Tuning a minibinder against a putative glyoxalase superfamily protein

Our target is a putative glyoxalase/bleomycin resistance protein/dioxygenase superfamily protein from Pseudomonadota.

Here is the target sequence: MASVRVVGTNHTSFTVRSLDRAIALFRDGLGFEMLSKGPRDPAAIQAITGVVGGDVTIAFLQGPSHRVELIEYHAPAARGSSAPRPCDSGFAHLALDVDDMDTALVVAHEHGLGLLGAVYVIDQGPNAGRRVAYFRDDNGLTLEFLEAKA

And here is the minibinder we start from: SKMFAALAKLKGKVSDLVFDLLEQNAEELQAAVEAKDEKEAEKAYKRFLRFTKSRIKMEEKRGTKKSKKIAKLHKELAKELIKFYEEFRKEMSQ

A model of the two together, with the target as the first chain:
């Protein structure tokens, strides 16, 4: 039987309400590097995603080991939002290693990310002693910060 | 203590979140030192110093007159928490 060989992970993408807010979070708050920002052809968007009349601006930002794509749709007019809980099917998040959870809490707060639960100290396994927390904003992002071992 | 006196100067000048985090770090360091727990004191010290230094950098980046004053208060706090920990290390080496 034929199969495909995955040769790498290219990026993680988020559709957000405000591209500028998401860029500020990743670039100014989290130190990612802006690679590009610009529109895409609506015909290409429809061919790829099935979204008719998609008018988008897309930014790519590079972290230490991962690339993030951020997309704002300006059309179609009928656009929803979703905030699935971690227990809801379809929930996804991006986890980032951070050097300092206290600084991460301040940065998250300044950029409108709120805790979903609490900062938790992992007590067993390979991550024991590390602090972890989930954050969500009203812009379409859910992030997990996992503090690197001291 | 001089560490807590330096911390108190920041109350009302930084957000409640920032002050609460600084206070929590100071309390954790003090508790580890009082327990004579060298391993926990070193962990608490490194976390507190790292956060305090990050706060200095964040305030200096803003570049306003107000944020420069707040950065100076964090530098005073950093000086006092370093002294606090070094006094503990000195005691434990005797």

Every structure and outcome that follows is computed, and none is measured in an experiment.

We begin with Arg55Met, in the binder's third helix. The verdict on this swap is improved predicted binding. The arginine only grazes the target's Val106, whereas methionine settles against both Thr103 and Val106, and the binder's Met58 now reaches the target's Val107. A flexible, uncharged side chain probably suits this largely nonpolar stretch of target helix better. This candidate becomes the running best.

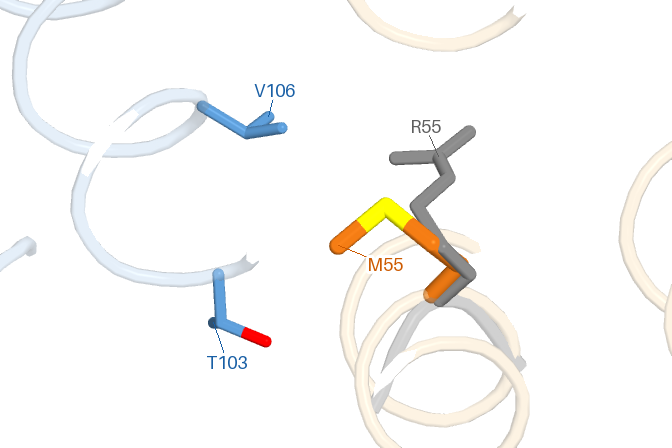
Arg55Met is shown with the old side chain in gray, the new one in orange, and target residues Thr103 and Val106 in blue. Throughout, dashed lines are the polar contacts of just the one model drawn; the description keeps to bonds found in a majority of the models.

One turn back along that helix, we have Phe51Leu. On the matter of this swap, predicted binding suffers badly. The phenylalanine ring spans the target's Asp102, Thr103 and Val106, while leucine keeps only Asp102. The binder's Arg47, Met55 and Met58 lose contacts as well. Being hydrophobic is apparently not enough here, and the breadth of the ring seems to matter. We keep Phe51.

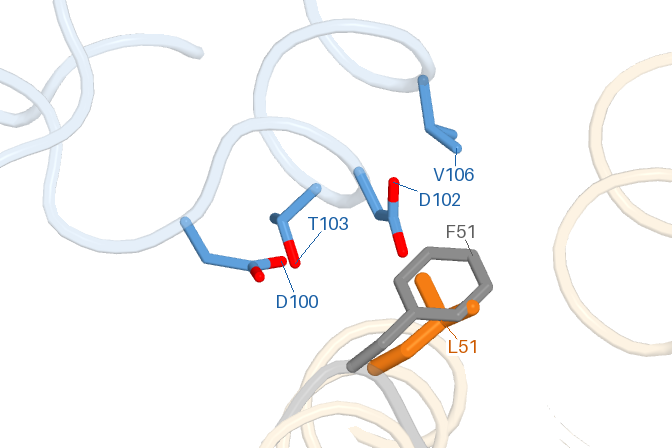
Phe51Leu is shown beside target residues Asp100, Asp102, Thr103 and Val106.

Another turn back is Arg47Asn. This candidate is predicted to be a far worse binder than the running best. Arginine forms a salt bridge with the target's Glu147 and lies against its Arg131, despite their like charges. Asparagine holds on to nothing, and the binder shifts. New polar contacts form, but the binder's Leu21 and Asn25 both let go of the target's Asp102. The long, charged side chain may help to position the whole binder, and it stays.

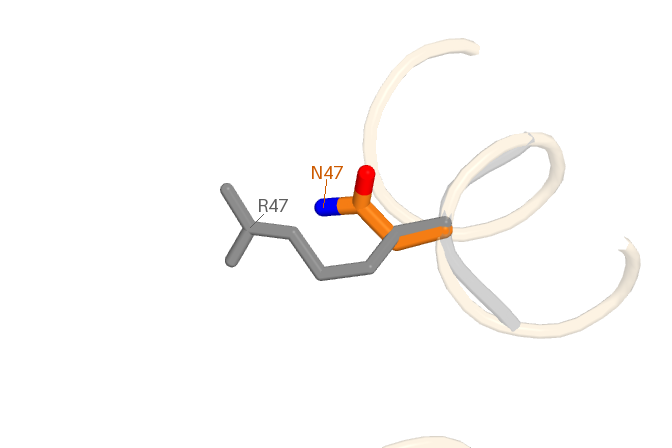
Arg47Asn is shown with the old binder laid onto the new pose and no target residue near enough to draw.

Now to the second helix and Glu23Leu. In the model, this swap leaves the binder about as sticky toward the target as before. Neither side chain makes a lasting contact with the target, which probably explains why losing the charge matters so little. The binder's Leu17 picks up the target's Val106, to no clear benefit, and the running best stands.

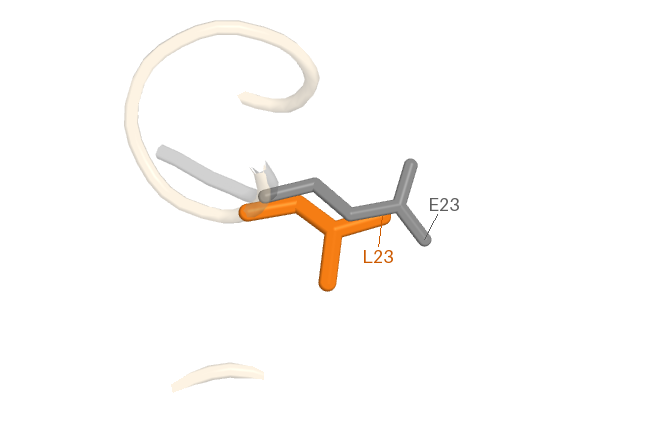
Glu23Leu is shown with no target residue close enough to draw.

Glu86Lys reverses a charge in the fourth helix. The predicted verdict is essentially unchanged binding. This position does not engage the target with either charge, so there seems to be little to gain or lose. Again the binder's Leu17 touches the target's Val106, and again we leave the swap behind.

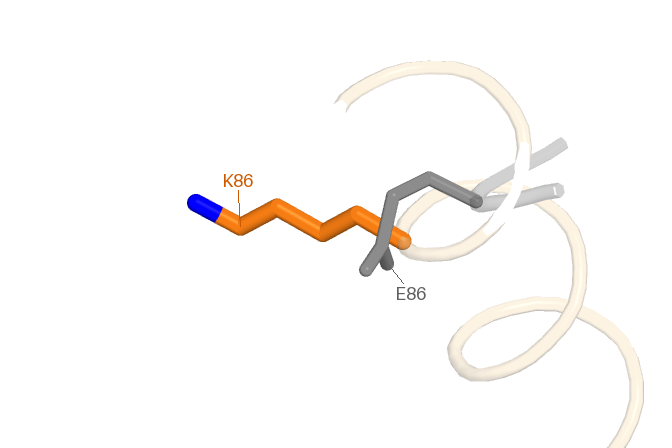
Glu86Lys is shown with no target residue in drawing range.

We return to the third helix for Arg47Lys. As for this swap, computed binding is more or less unaffected. Lysine gives up the salt bridge to the target's Glu147 and forms one with Asp102, still close to the target's Arg131. The binder's Arg50 also trades its hydrogen bond to the backbone of the target's Asp99 for a salt bridge with that residue. Set beside the asparagine result, this suggests that position 47 needs a long, positive side chain, with some freedom in its acidic partner. The running best keeps arginine.

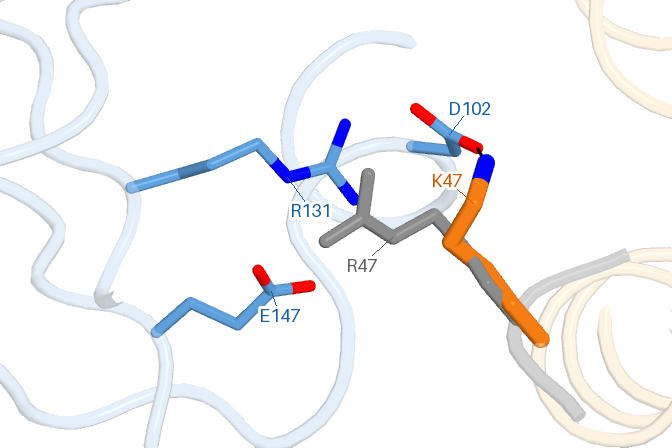
Arg47Lys is shown with target residues Asp102, Arg131 and Glu147.

Next, on the same helix, comes Arg50Tyr. Against this target, the candidate is expected to bind less well than the running best. Like arginine, tyrosine hydrogen-bonds to the target's Asp99 and rests on Asp100, but it brings no positive charge to this acidic loop. Meanwhile, the binder's Arg47 loses its bridge to the target's Glu147, and Met55 comes off the target's Thr103. Either the missing charge or these knock-on losses could be responsible. Arg50 stays.

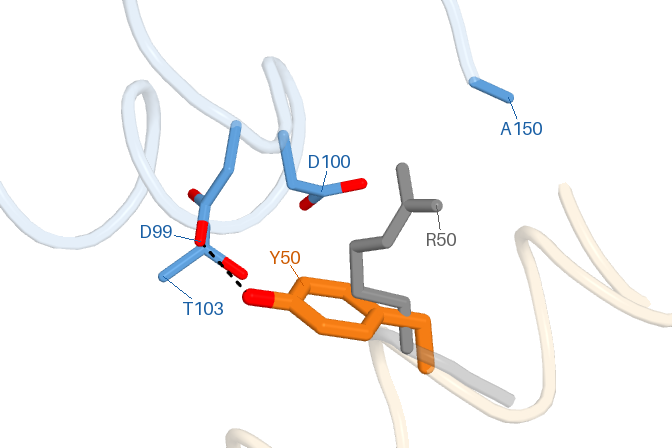
Arg50Tyr is shown with target residues Asp99, Asp100, Thr103 and Ala150.

Farther along the third helix is Arg62Lys. In the prediction, it renders the binder hardly more or less sticky. Arginine makes a salt bridge with the target's Glu110, while lysine finds no steady partner, and the binder's Met58 slips off the target's Val107. These contacts therefore appear to contribute little. With no gain from the swap, we keep the running best.

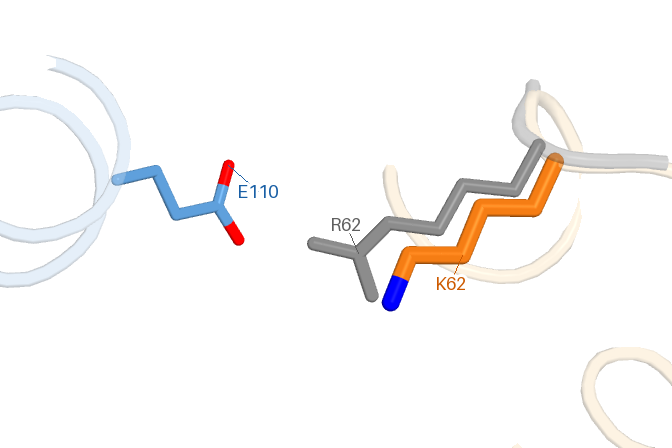
Arg62Lys is shown beside target residue Glu110.

In the second helix, Asn25Gly removes a side chain altogether. The verdict from the model is reduced binding. The asparagine's hydrogen bond to the target's Asp102 disappears, as does the bridge from the binder's Arg47 to the target's Glu147. The missing hydrogen bond is a likely cause, and glycine also tends to loosen a helix. We retain Asn25.

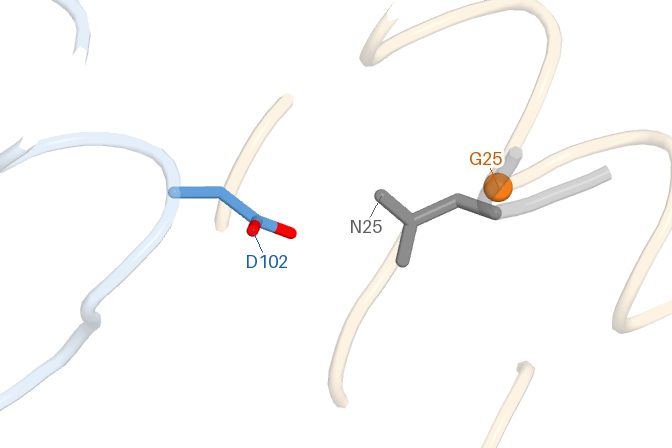
Asn25Gly is shown beside target residue Asp102.

Our next candidate carries Met58His, in the third helix. Here predicted binding suffers. Methionine lies across the target's Val106 and Val107, and histidine exchanges that packing for a hydrogen bond to the target's Glu110. A polar bond, which must compete with water, presumably fails to repay the lost hydrophobic contact. Methionine stays.

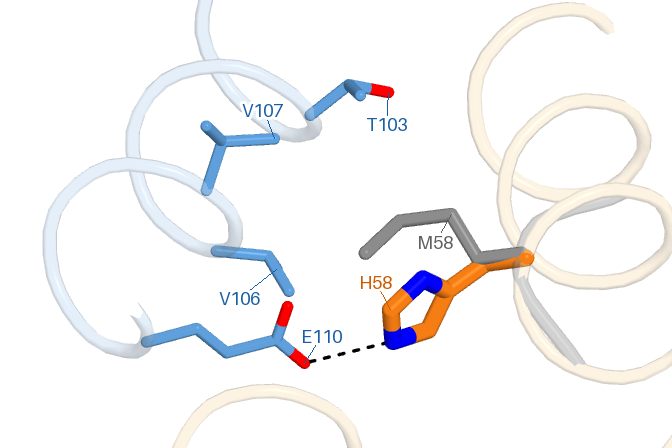
Met58His is shown with target residues Thr103, Val106, Val107 and Glu110.

A turn away is Ser54Leu. This candidate is modelled as a far worse binder than the running best. Serine sits against the target's Thr103 and hydrogen-bonds to it. With leucine, the binder cannot be placed on the target with any confidence, so we have no new contacts to read. Leucine's side chain cannot make that hydrogen bond and may be too bulky, though that explanation is only an inference. We drop the swap.

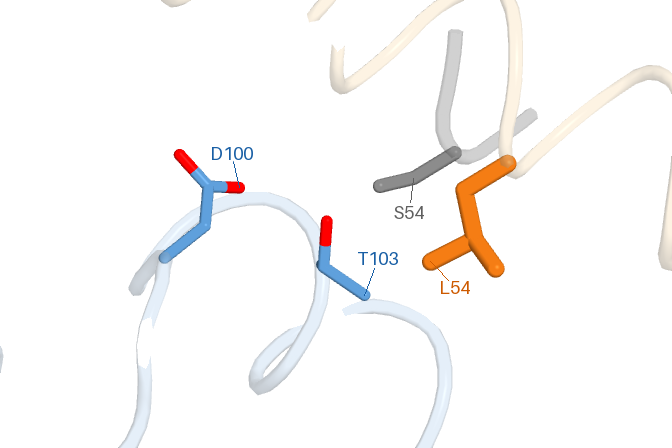
Ser54Leu is shown with target residues Asp100 and Thr103.

Back in the second helix, we have Asn25Pro. It renders the binder less sticky toward the target, according to the prediction. Like glycine, proline loses the hydrogen bond to the target's Asp102. The binder's Arg47 moves from the target's Arg131 and Glu147 over to Asp102, Met55 loses the target's Thr103, and Leu17 gains the target's Val106. Both replacements lack a side-chain donor and both disfavor helices, so we cannot separate those explanations. Asn25 remains.

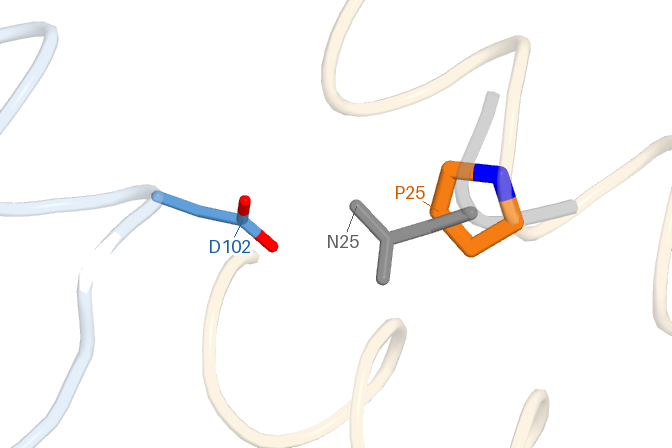
Asn25Pro is shown next to target residue Asp102.

Now consider Ser54Asn, in the third helix. The computed verdict is improved binding. Asparagine preserves serine's packing and hydrogen bond with the target's Thr103, and its longer amide also hydrogen-bonds to the target's Asp99. The binder's Arg50 now leans on Asp99 too. Compared with the leucine result, this suggests that the site accepts a somewhat larger residue if it can satisfy the polar groups around it. This candidate, carrying Met55 and Asn54, becomes the running best.

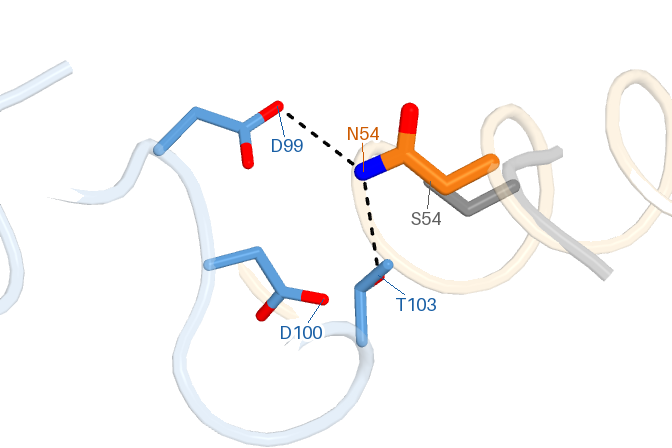
Ser54Asn is shown with target residues Asp99, Asp100 and Thr103.

On this new background, Arg50Tyr comes up again. On the matter of this swap, modelled binding suffers. Tyrosine maintains arginine's packing against the target's Asp99 and Asp100 and hydrogen-bonds to Asp99, but the binder's Asn54 loses its own bond there. As before, the binder's Arg47 and Met55 lose their links to the target's Glu147 and Thr103, respectively. The repeat strengthens the idea that a flexible, positive side chain fits this acidic loop better than a neutral ring. We keep arginine.

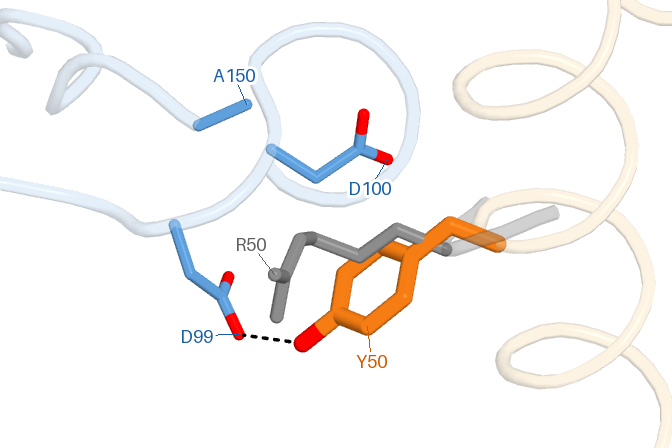
Arg50Tyr is shown with target residues Asp99, Asp100 and Ala150.

Leu21Phe takes us to the second helix. Relative to the running best, this candidate is predicted to be a much worse binder. Leucine rests on the target's Asp102 and Leu105, and phenylalanine keeps both while adding Val106. However, the binder's Arg47 loses its packing on the target's Arg131 and its bridge to Glu147. Perhaps the larger ring wedges the surfaces out of register, so that extra local contact comes at the expense of overall fit. Leucine stays.

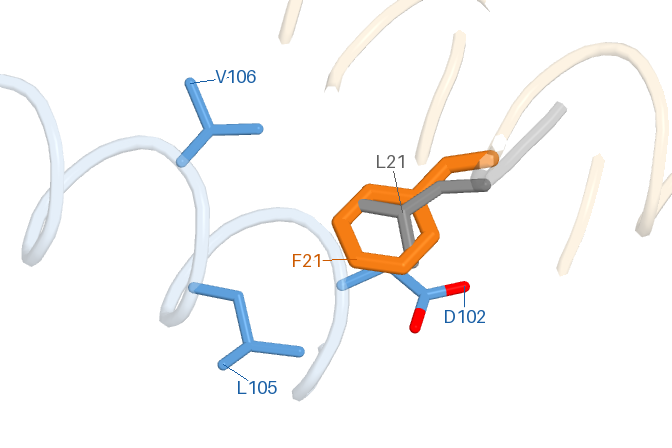
Leu21Phe is shown among target residues Asp102, Leu105 and Val106.

At the same position, we have Leu21Ile. In the model, this makes the binder less sticky toward the target. Isoleucine still touches the target's Asp102 but misses Leu105. It is the same size as leucine and branches closer to the backbone, so shape seems to count here as well as bulk. The running best is unchanged.

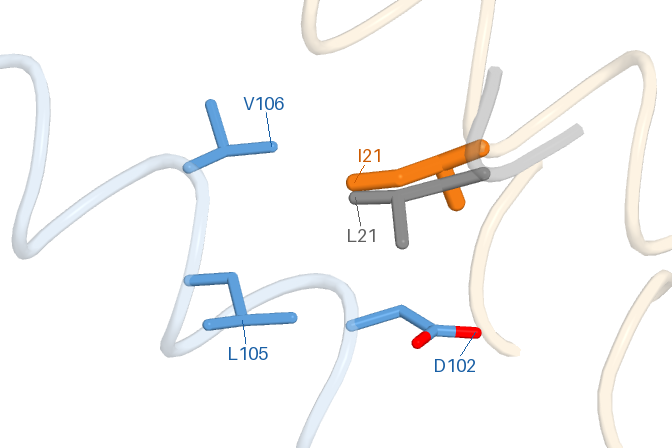
Leu21Ile is shown with target residues Asp102, Leu105 and Val106.

Met55Thr revisits the third helix. The verdict on it is reduced predicted binding. Methionine reaches the target's Thr103 and Val106, while the shorter threonine makes no lasting contact. Since the long but charged arginine also does less well, this position probably needs both reach and nonpolar character. We hold on to Met55.

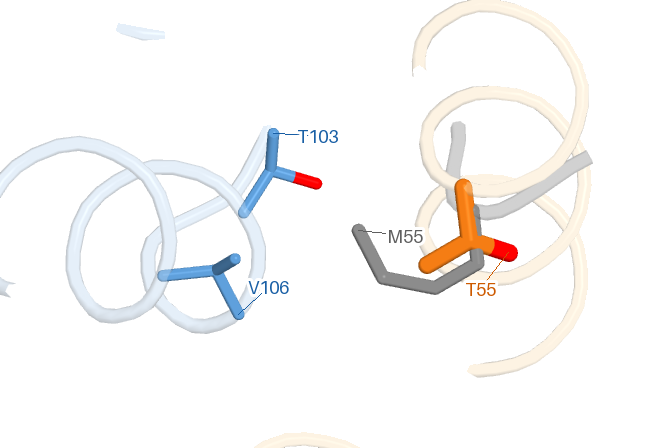
Met55Thr is shown beside target residues Thr103 and Val106.

Leu17Asp puts a negative charge into the second helix. With this swap, binding is expected to suffer. In the running best, leucine lies against the target's Val106 and His109, whereas aspartate merely brushes His109. A short, charged side chain is presumably a poor cover for that surface, and we keep leucine.

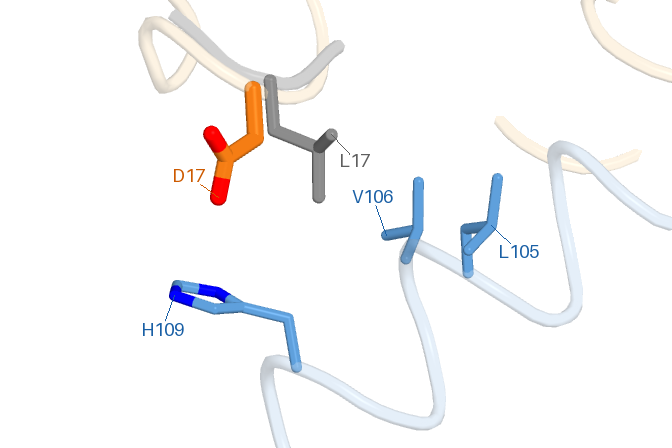
Leu17Asp is shown with target residues Leu105, Val106 and His109.

The best design overall therefore carries Ser54Asn and Arg55Met. It is predicted to bind far better than the starting design, and its interface is modelled with confidence.

Here is its sequence: SKMFAALAKLKGKVSDLVFDLLEQNAEELQAAVEAKDEKEAEKAYKRFLRFTKNMIKMEEKRGTKKSKKIAKLHKELAKELIKFYEEFRKEMSQ

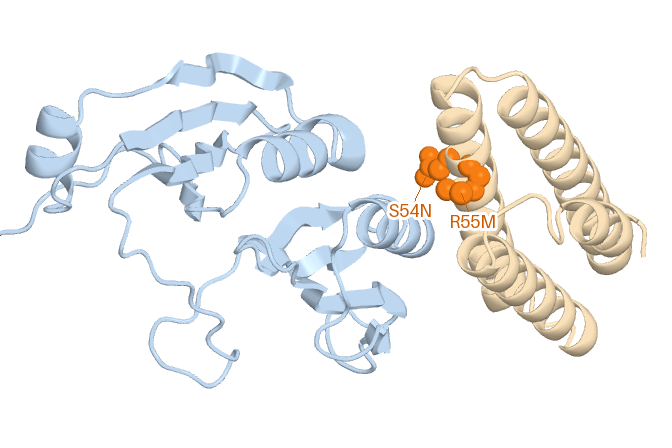
The whole final complex is shown with the target in pale blue, the binder in pale orange, and the Ser54Asn and Arg55Met side chains as orange spheres.

So what does this target want from a binder? The predictions favor well-fitted hydrophobic side chains over the target helix around Val106. The binder's third helix supplies a broad aromatic ring at position 51 and long, flexible methionines at 55 and 58. Its second helix supplies leucines at 17 and 21, along with Val18, which touches the target but goes untested.

Beside that patch, the predictions favor polar partners for the target's acidic residues. That means asparagine at binder position 25 for the target's Asp102, asparagine at 54 for its Asp99 and Thr103, arginine at 50 against its acidic loop, and arginine or lysine at 47. Binder positions 23, 62 and 86 tolerate the swaps tried.

What the predictions disfavor is shortening the binder's hydrophobic side chains or making them polar, changing the size or branching at 21, placing glycine or proline at 25, putting a bulky nonpolar residue at 54, and removing the positive charge at 47 or 50.